# Designing a nanobody against a Streptomyces HIT family protein

The target is a HIT family protein from Streptomyces, or possibly one domain of it.

Target sequence: MRPGHTLVVPRREIDRWTDADGALLARCVEVAQAIGQGVRRAWDAPRAGLVIAGFEVPHLHIHVAPVWDMSDFDFTRAKPEEDQSALDDAGKKLRAALLELGYEQARDTDRG

Starting nanobody: QVQLVESGGGLVQPGGSLRLSCAASGIISIVFGMGWYRQAPGKQRELVARSEIGGGTKYADSVKGRFTISRDNDKSTVYLQMNSLKPEDTAVYYCNILALESGGIRVEESWGQGTQVTVSS

The two are predicted to dock like this:
């Protein structure tokens, strides 16, 4: 399950979420909540899943994705070679949903 | 890559005012928050002011009533108005932004290089 799978990654170098500062975690969860709203809307999913595993890289990654049943919680199972065009389309879909939900867009990067 | 450029720092006497600006550029799609942090020599970086994801603003207790964060709604610029400055406000001030990158698969926090504020008689 790759489309809609979104990562929330704090810039601060922290490995285990259990070692993270509480304020950092709270902010990460707020972002994850916003992303979850976006993916549910964009994919019309009944739920958004949230997973922190931490086995692949020593840096905190929060996985958020649209989910329909428990098998969708296997976020760590890699899909070989996701098509970059499909990932780009998923990103556009998520962004559109977030804008519809009222999240703000930065504007400086559009066409100059 | 989001790039942040701070400006407006400098030397000011106690009781003075400064207005910091932070302009964001690069590929950004959705902004979840923008804010200011500061770091004095030998101290940890601390929050000064930031926008909250659900709306509203959070200020450090030490600056409430003296500092005001604002944002140009049509632009990717955030400001920090600093009034009644004290020597204890001396620090490097960093802008940051929390945003979904244009590819839509990662939310990351970006930081500027900082601008020095020195409050000294």
């Amino acid at each position: 399950m790759r489309p809609g799978h979104t990562l929330v990654v704090p810039r601060r170098e922290i490995d285990r979420w259990t070692d993270a500062d509480g304020a950092l975690l709270a902010r990460c969860v707020e972002v994850a909540q916003a992303i979850g709203q976006g993916v549910r809307r964009a994919w019309d999913a009944p739920r958004a899943g949230l997973v922190i595993a931490g086995f692949e890289v020593p840096h905190l990654h929060i996985h958020v994705a649209p989910v329909w049943d428990m098998s969708d919680f296997d976020f760590t199972r890699a899909k070989p070679e996701e098509d970059q065009s499909a990932l780009d389309d998923a990103g556009k879909k998520l962004r559109a949903a977030l804008l519809e939900l009222g999240y703000e867009q930065a504007r400086d990067t559009d066409r100059g | 890559q989001v790039q942040l450029v701070e400006s407006g720092g400098g030397l000011v006497q106690p009781g003075g005012s400064l207005r910091l600006s932070c302009a964001a550029s690069g590929i950004i799609s959705i902004v979840f928050g923008m804010g200011w942090y500061r770091q004095a020599p030998g101290k940890q970086r601390e929050l000064v002011a930031r926008s909250e994801i659900g709306g509203g603003t959070k200020y450090a207790d030490s600056v409430k009533g003296r500092f005001t964060i604002s944002r140009d709604n049509d632009k990717s610029t955030v400001y920090l108005q600093m009034n009644s400055l004290k020597p204890e406000d001396t620090a490097v001030y960093y802008c940051n932004i929390l945003a979904l990158e244009s590819g839509g698969i990662r939310v990351e926090e970006s930081w500027g290089q900082g601008t020095q504020v020195t409050v000294s008689s």

The starting design engages the target with all three CDR loops. CDR1 sets I30 and F32 against a largely hydrophobic helical surface that includes target V31, I35 and L98. CDR2 lies near target R27 and E30. In CDR3, I105 and V107 form backbone hydrogen bonds with L7 and V9 of a target strand.

Residues are numbered sequentially along each chain, not by an antibody scheme. All structures and outcomes here are computed, and none is measured in the lab. Each design is compared with its parent, the best design up to that point.

## S110→M

Binder S110, in CDR3, only grazes target R11. With methionine here, the design ranks about level with the parent, which stays. M110 finds no lasting partner, so the added hydrophobic surface probably goes unused.

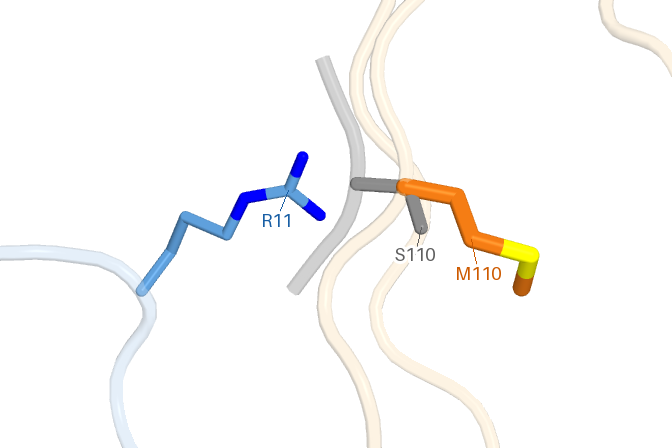
S110→M near target R11, with the old side chain gray, the new one orange and target residues blue. In every panel, a dashed line is a polar contact in that particular model; only those that persist from model to model count as bonds in the text.

## G26→S

Binder G26, in CDR1, makes no persistent contact with the target. Predicted binding is essentially unchanged, and serine is not adopted. It too stays out of contact, while binder S29 loses its packing against target R95 at no evident cost.

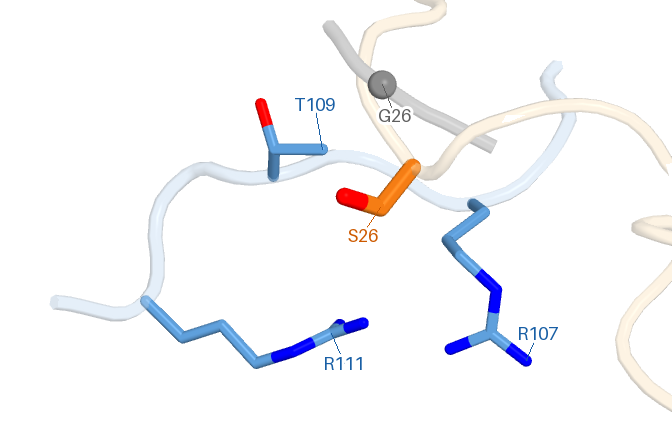
G26→S with target R107, T109 and R111.

## R50→L/L100→G

Binder R50, in CDR2, rests against the similarly positive target R27, and L100, in CDR3, touches target L94. The pair neither outperforms nor underperforms in silico, so the parent stays.

L50 still meets target R27, but G100 loses contact. The nanobody repositions, bringing its I30 against target L94 and its F32 against target L98. Gains and losses may cancel, though the two changes cannot be separated.

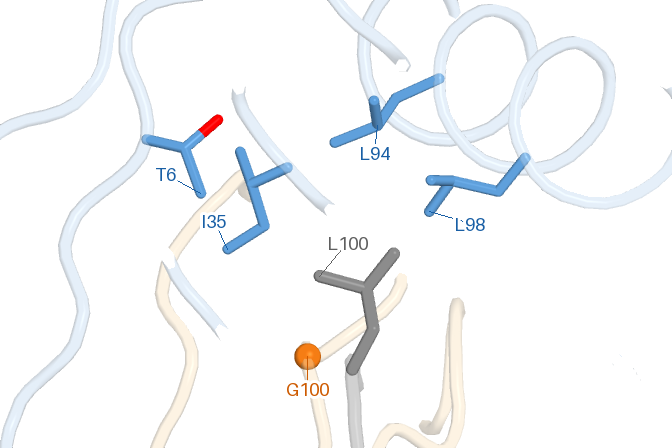
L100→G with target T6, I35, L94 and L98.

## R106→P

Binder R106 lies against target V9, between the two CDR3 residues that pair with the strand. Proline ranks worse and is dropped. The model cannot place this nanobody reliably. Proline lacks an amide hydrogen and restricts the backbone, so it plausibly disturbs the pairing on either side.

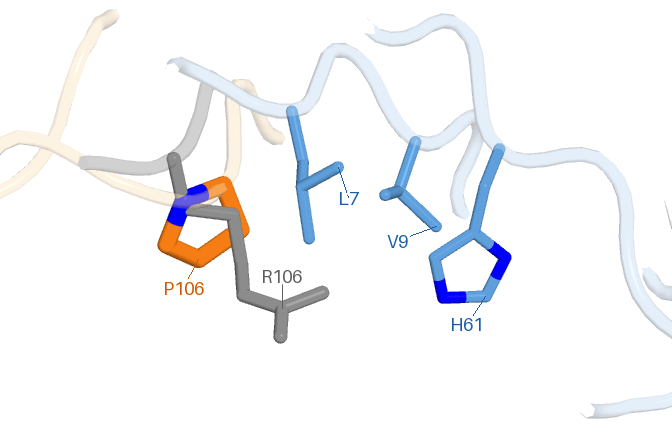
R106→P with target L7, V9 and H61.

## I105→H

Binder I105 holds target L7 through a backbone hydrogen bond. Predicted binding is far stronger with histidine, and this design becomes the parent.

H105 keeps the bond and adds side-chain packing against target M1 and L7. The nanobody also resettles: its I30 reaches target L94, its F32 reaches target L98, and its S29 forms a backbone hydrogen bond with target R95. A flat ring may fit beside the strand better than branched isoleucine. Similar CDR1 packing appears with R50→L/L100→G without benefit, which points toward the histidine's own contacts.

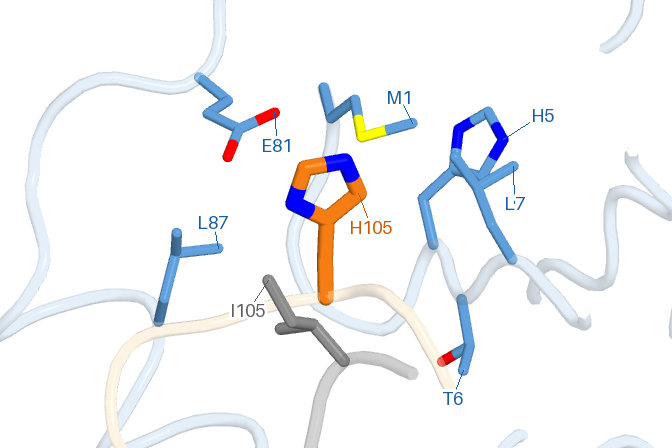
I105→H with target M1, H5, T6, L7, E81 and L87.

## S29→T/G104→S

Binder S29 has its backbone hydrogen bond with target R95, while G104, in CDR3, brushes target L87. The pair outperforms the parent in silico, and both changes are carried forward.

T29 retains the bond and now nestles against target G91, K92 and R95, plausibly helped by its extra methyl group. S104 still only brushes target L87, but could steady the loop by being less flexible than glycine. Neither change can be credited alone.

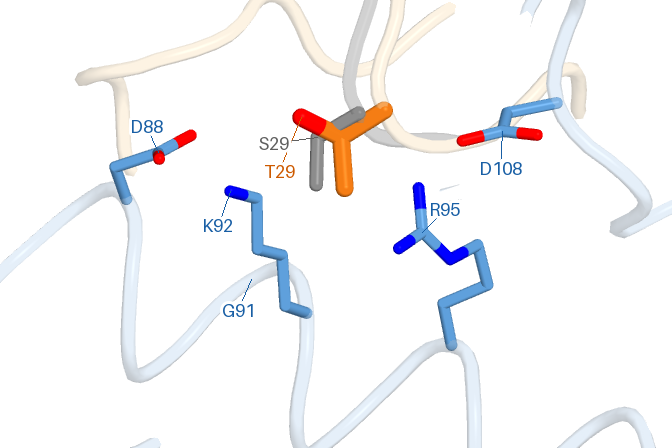
S29→T with target D88, G91, K92, R95 and D108.

## E109→D

In the current parent, CDR3 residue E109 touches target P10 and forms a salt bridge with target R27. Shortening it makes no appreciable difference to the ranking, and glutamate stays. D109 contacts and hydrogen-bonds to target R11 instead, while binder E108 loses a salt bridge with target R12. One set of polar interactions seems to replace another.

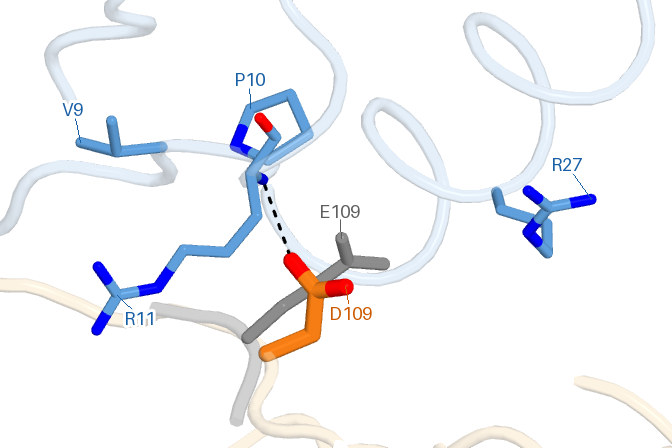
E109→D with target V9, P10, R11 and R27.

## F32→W/G103→L

Binder F32 sits among target V31, I35 and L98, and G103, in CDR3, skims target Q84, L87 and D88. This design ranks far worse and is discarded.

No dependable binding arrangement emerges, so there are no new contacts to interpret. Tryptophan may overfill the hydrophobic site, or leucine may crowd a place where the loop needs glycine. Either or both could be responsible.

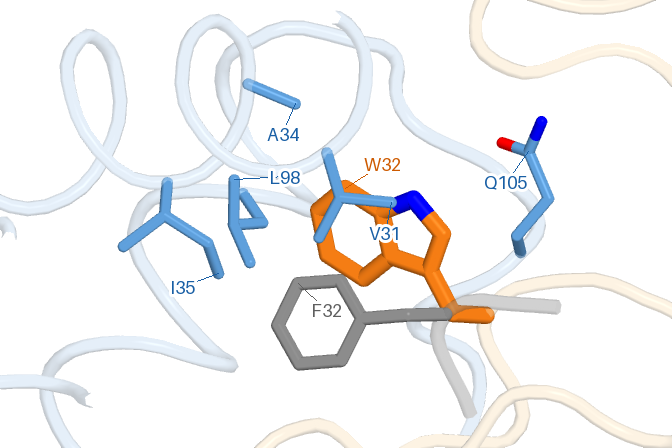
F32→W with target V31, A34, I35, L98 and Q105.

## I53→L

Binder I53, in CDR2, contacts target V31, A34, Y103 and Q105. Leucine performs much like the parent in silico and is not kept. It touches target Y103 and A106, suggesting that a hydrophobic side chain of this size has more than one acceptable fit.

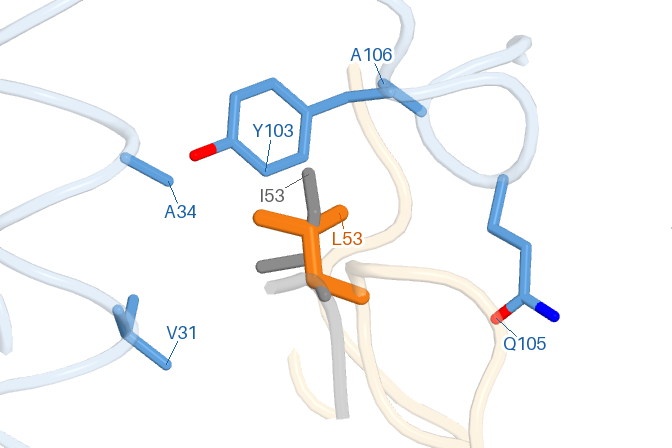
I53→L with target V31, A34, Y103, Q105 and A106.

## T29→D

Binder T29 lies along target G91, K92 and R95. Aspartate is expected to hurt, so threonine stays.

D29 keeps the backbone hydrogen bond with target R95, but its packing shrinks to target G91. It forms no salt bridge despite the basic neighbors. The likely cost is a poorer fit to the helix with no compensating charge pair.

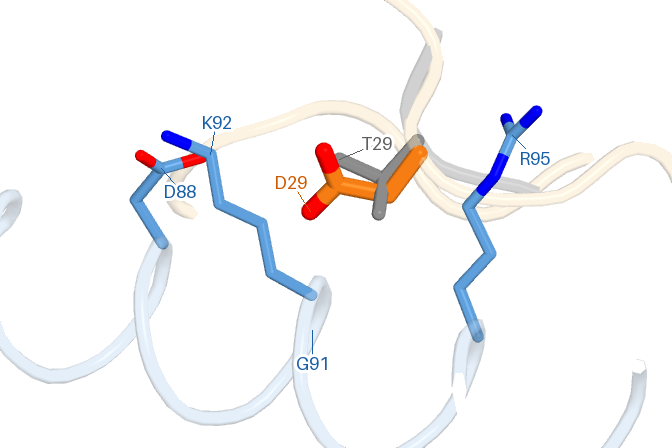
T29→D with target D88, G91, K92 and R95.

## R50→Y

Binder R50 still leans on target R27, placing two positive charges together. Tyrosine leaves predicted binding about where it was, and the parent stands. Y50 both contacts and hydrogen-bonds to target R27. As in the design containing L50, removing the apparent repulsion brings no net gain, so it is probably not a major liability.

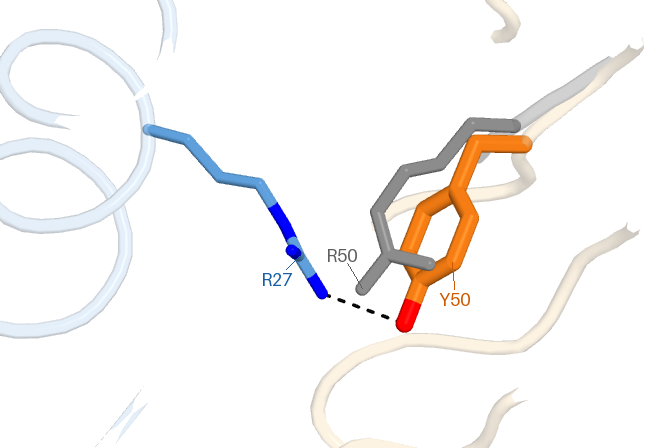
R50→Y with target R27.

## I53→V/S104→G

Binder I53 spans target V31, A34, Y103 and Q105, while S104 has only glancing contact with target L87. Predicted binding is far weaker, and neither change is kept.

V53 touches only target E30, and G104 skims target T6, G91 and L94. The nanobody moves, pulling its T29 off target G91 and K92 and its I30 off target L94. The smaller side chain at 53, a looser CDR3, or both may undo the parent's fit.

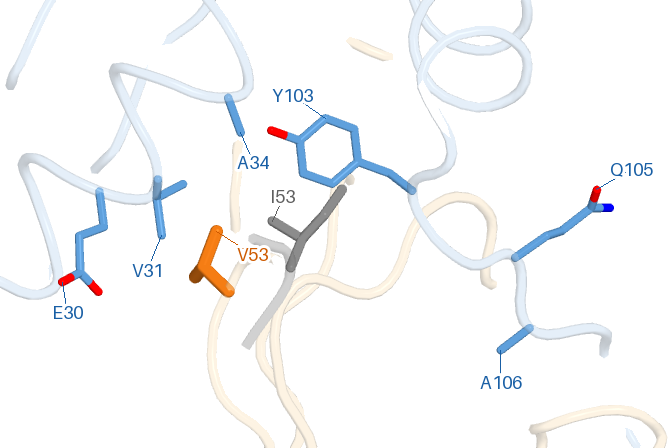
I53→V with target E30, V31, A34, Y103, Q105 and A106.

## E52→V

Binder E52, in CDR2, touches target R27 and forms a salt bridge with it. The valine design ranks alongside the parent and does not replace it. V52 keeps the contact without the charge pair. Surface salt bridges compete with water, which may explain why this one seems dispensable.

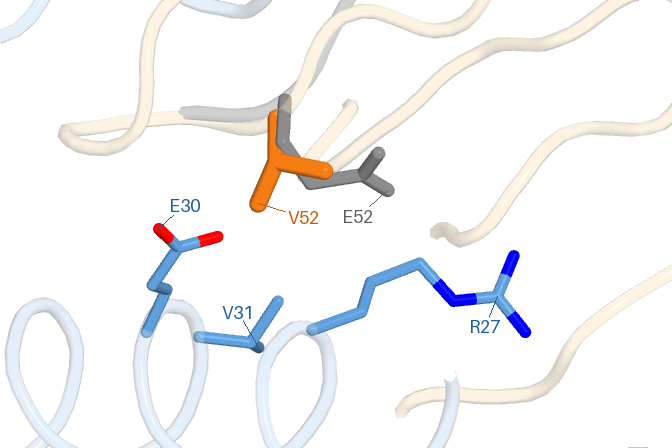
E52→V with target R27, E30 and V31.

## R106→L

Binder R106 now rests against target L7, near the positive target R12. Leucine is expected neither to help nor to hurt, and arginine stays. L106 preserves the contact with target L7. Read together with R106→P, this suggests that backbone geometry matters more here than charge.

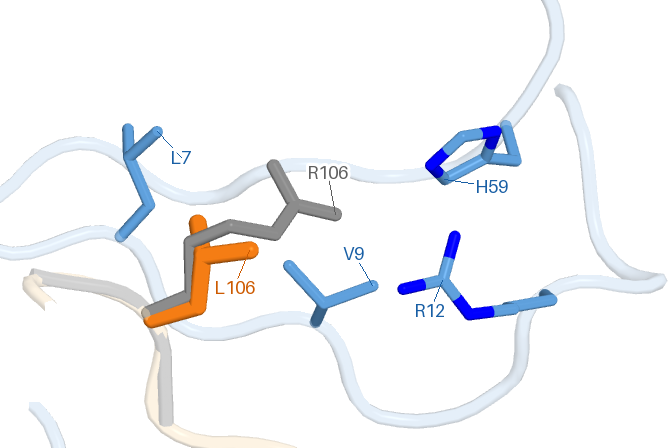
R106→L with target L7, V9, R12 and H59.

## L98→F

Binder L98, in CDR3, contacts target V31. Phenylalanine ranks better and joins the parent.

F98 reaches target V8, R27, C28 and V31, bridging the strand and a helix. The larger ring probably fills space that leucine leaves open. Nearby, binder F32 gains contact with target A34 and binder R50 forms a salt bridge with target E30, while binder I53 lets go of target V31 and A34.

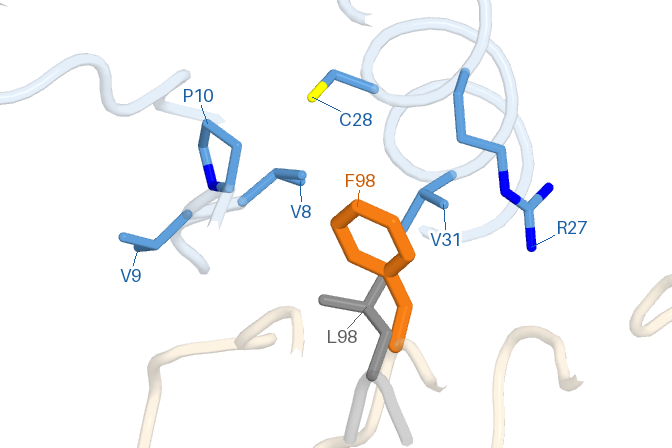
L98→F with target V8, V9, P10, R27, C28 and V31.

## G33→S/V107→I

Binder G33, in CDR1, just reaches target R27. Binder V107 pairs with the backbone of target L7 and V9 and touches target I35. The design underperforms in silico, so the parent is retained.

S33 grazes target V31, and I107 keeps valine's interactions while adding target T6. These contacts do not explain the decline. Crowding at either position is possible.

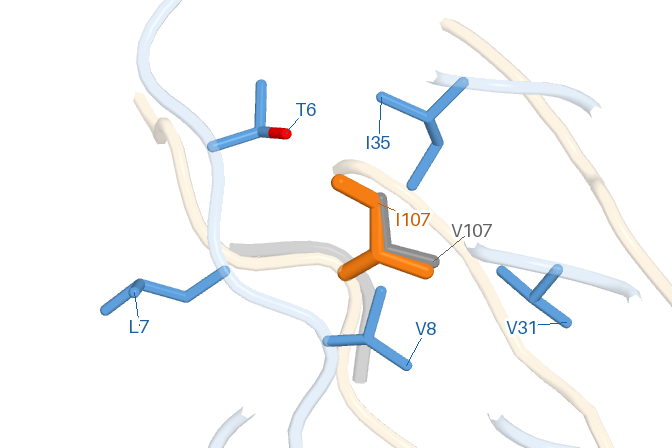
V107→I with target T6, L7, V8, V31 and I35.

## T29→Y

Binder T29 fits against target G91, K92 and R95. With tyrosine, predicted binding is weaker, and the change is rejected. Y29 contacts target D88, G91 and K92 and hydrogen-bonds to that aspartate, but loses target R95. Like D29, it gives up packing against this arginine, suggesting that compact threonine suits the helix better.

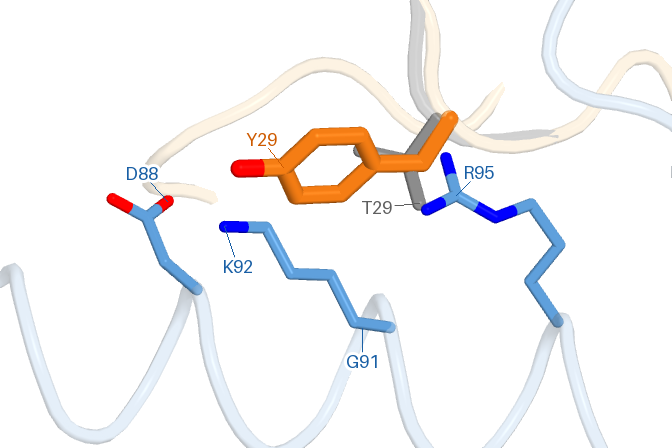
T29→Y with target D88, G91, K92 and R95.

## What this target wants from a binder

The best design carries S29→T/L98→F/G104→S/I105→H. It ranks far better than the start, and its interface is modelled with confidence.

Final nanobody: QVQLVESGGGLVQPGGSLRLSCAASGIITIVFGMGWYRQAPGKQRELVARSEIGGGTKYADSVKGRFTISRDNDKSTVYLQMNSLKPEDTAVYYCNIFALESGSHRVEESWGQGTQVTVSS

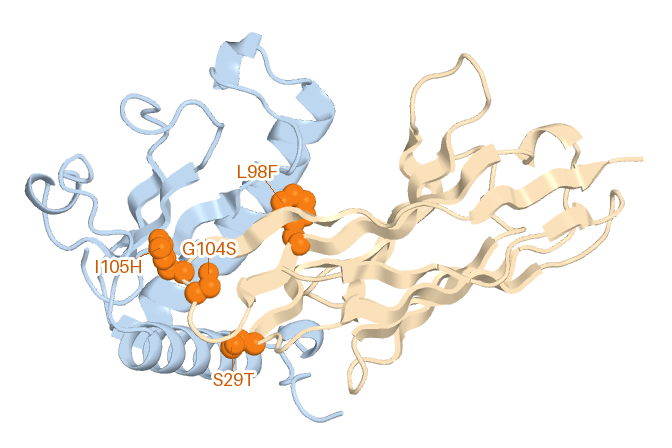
The final complex, with the target pale blue, the binder pale orange and side chains that differ from the start as orange spheres.

The predictions favor a CDR3 that pairs with target L7 and V9 through the backbone of binder positions 105, 107 and 109. Histidine at 105 gives the largest gain, and in the final design it touches target M1, L7 and L87. Phenylalanine at 98 suits the space between target V8 and the helix bearing C28 and V31.

In CDR1, the predictions favor compact, uncharged T29 against target G91, K92 and R95, with hydrophobic I30 and F32 covering the adjoining helical surface. Binder position 53 accepts isoleucine or leucine against target Y103. S104 is worth retaining, although its contribution is never isolated.

The predictions disfavor proline at binder position 106 and aspartate or tyrosine at 29. They also disfavor F32→W/G103→L, I53→V/S104→G and G33→S/V107→I, each as a pair. Removing the charge at binder position 50, 52 or 106 matters little. Overall, they reward side chains that fit the target closely while leaving the strand pairing intact.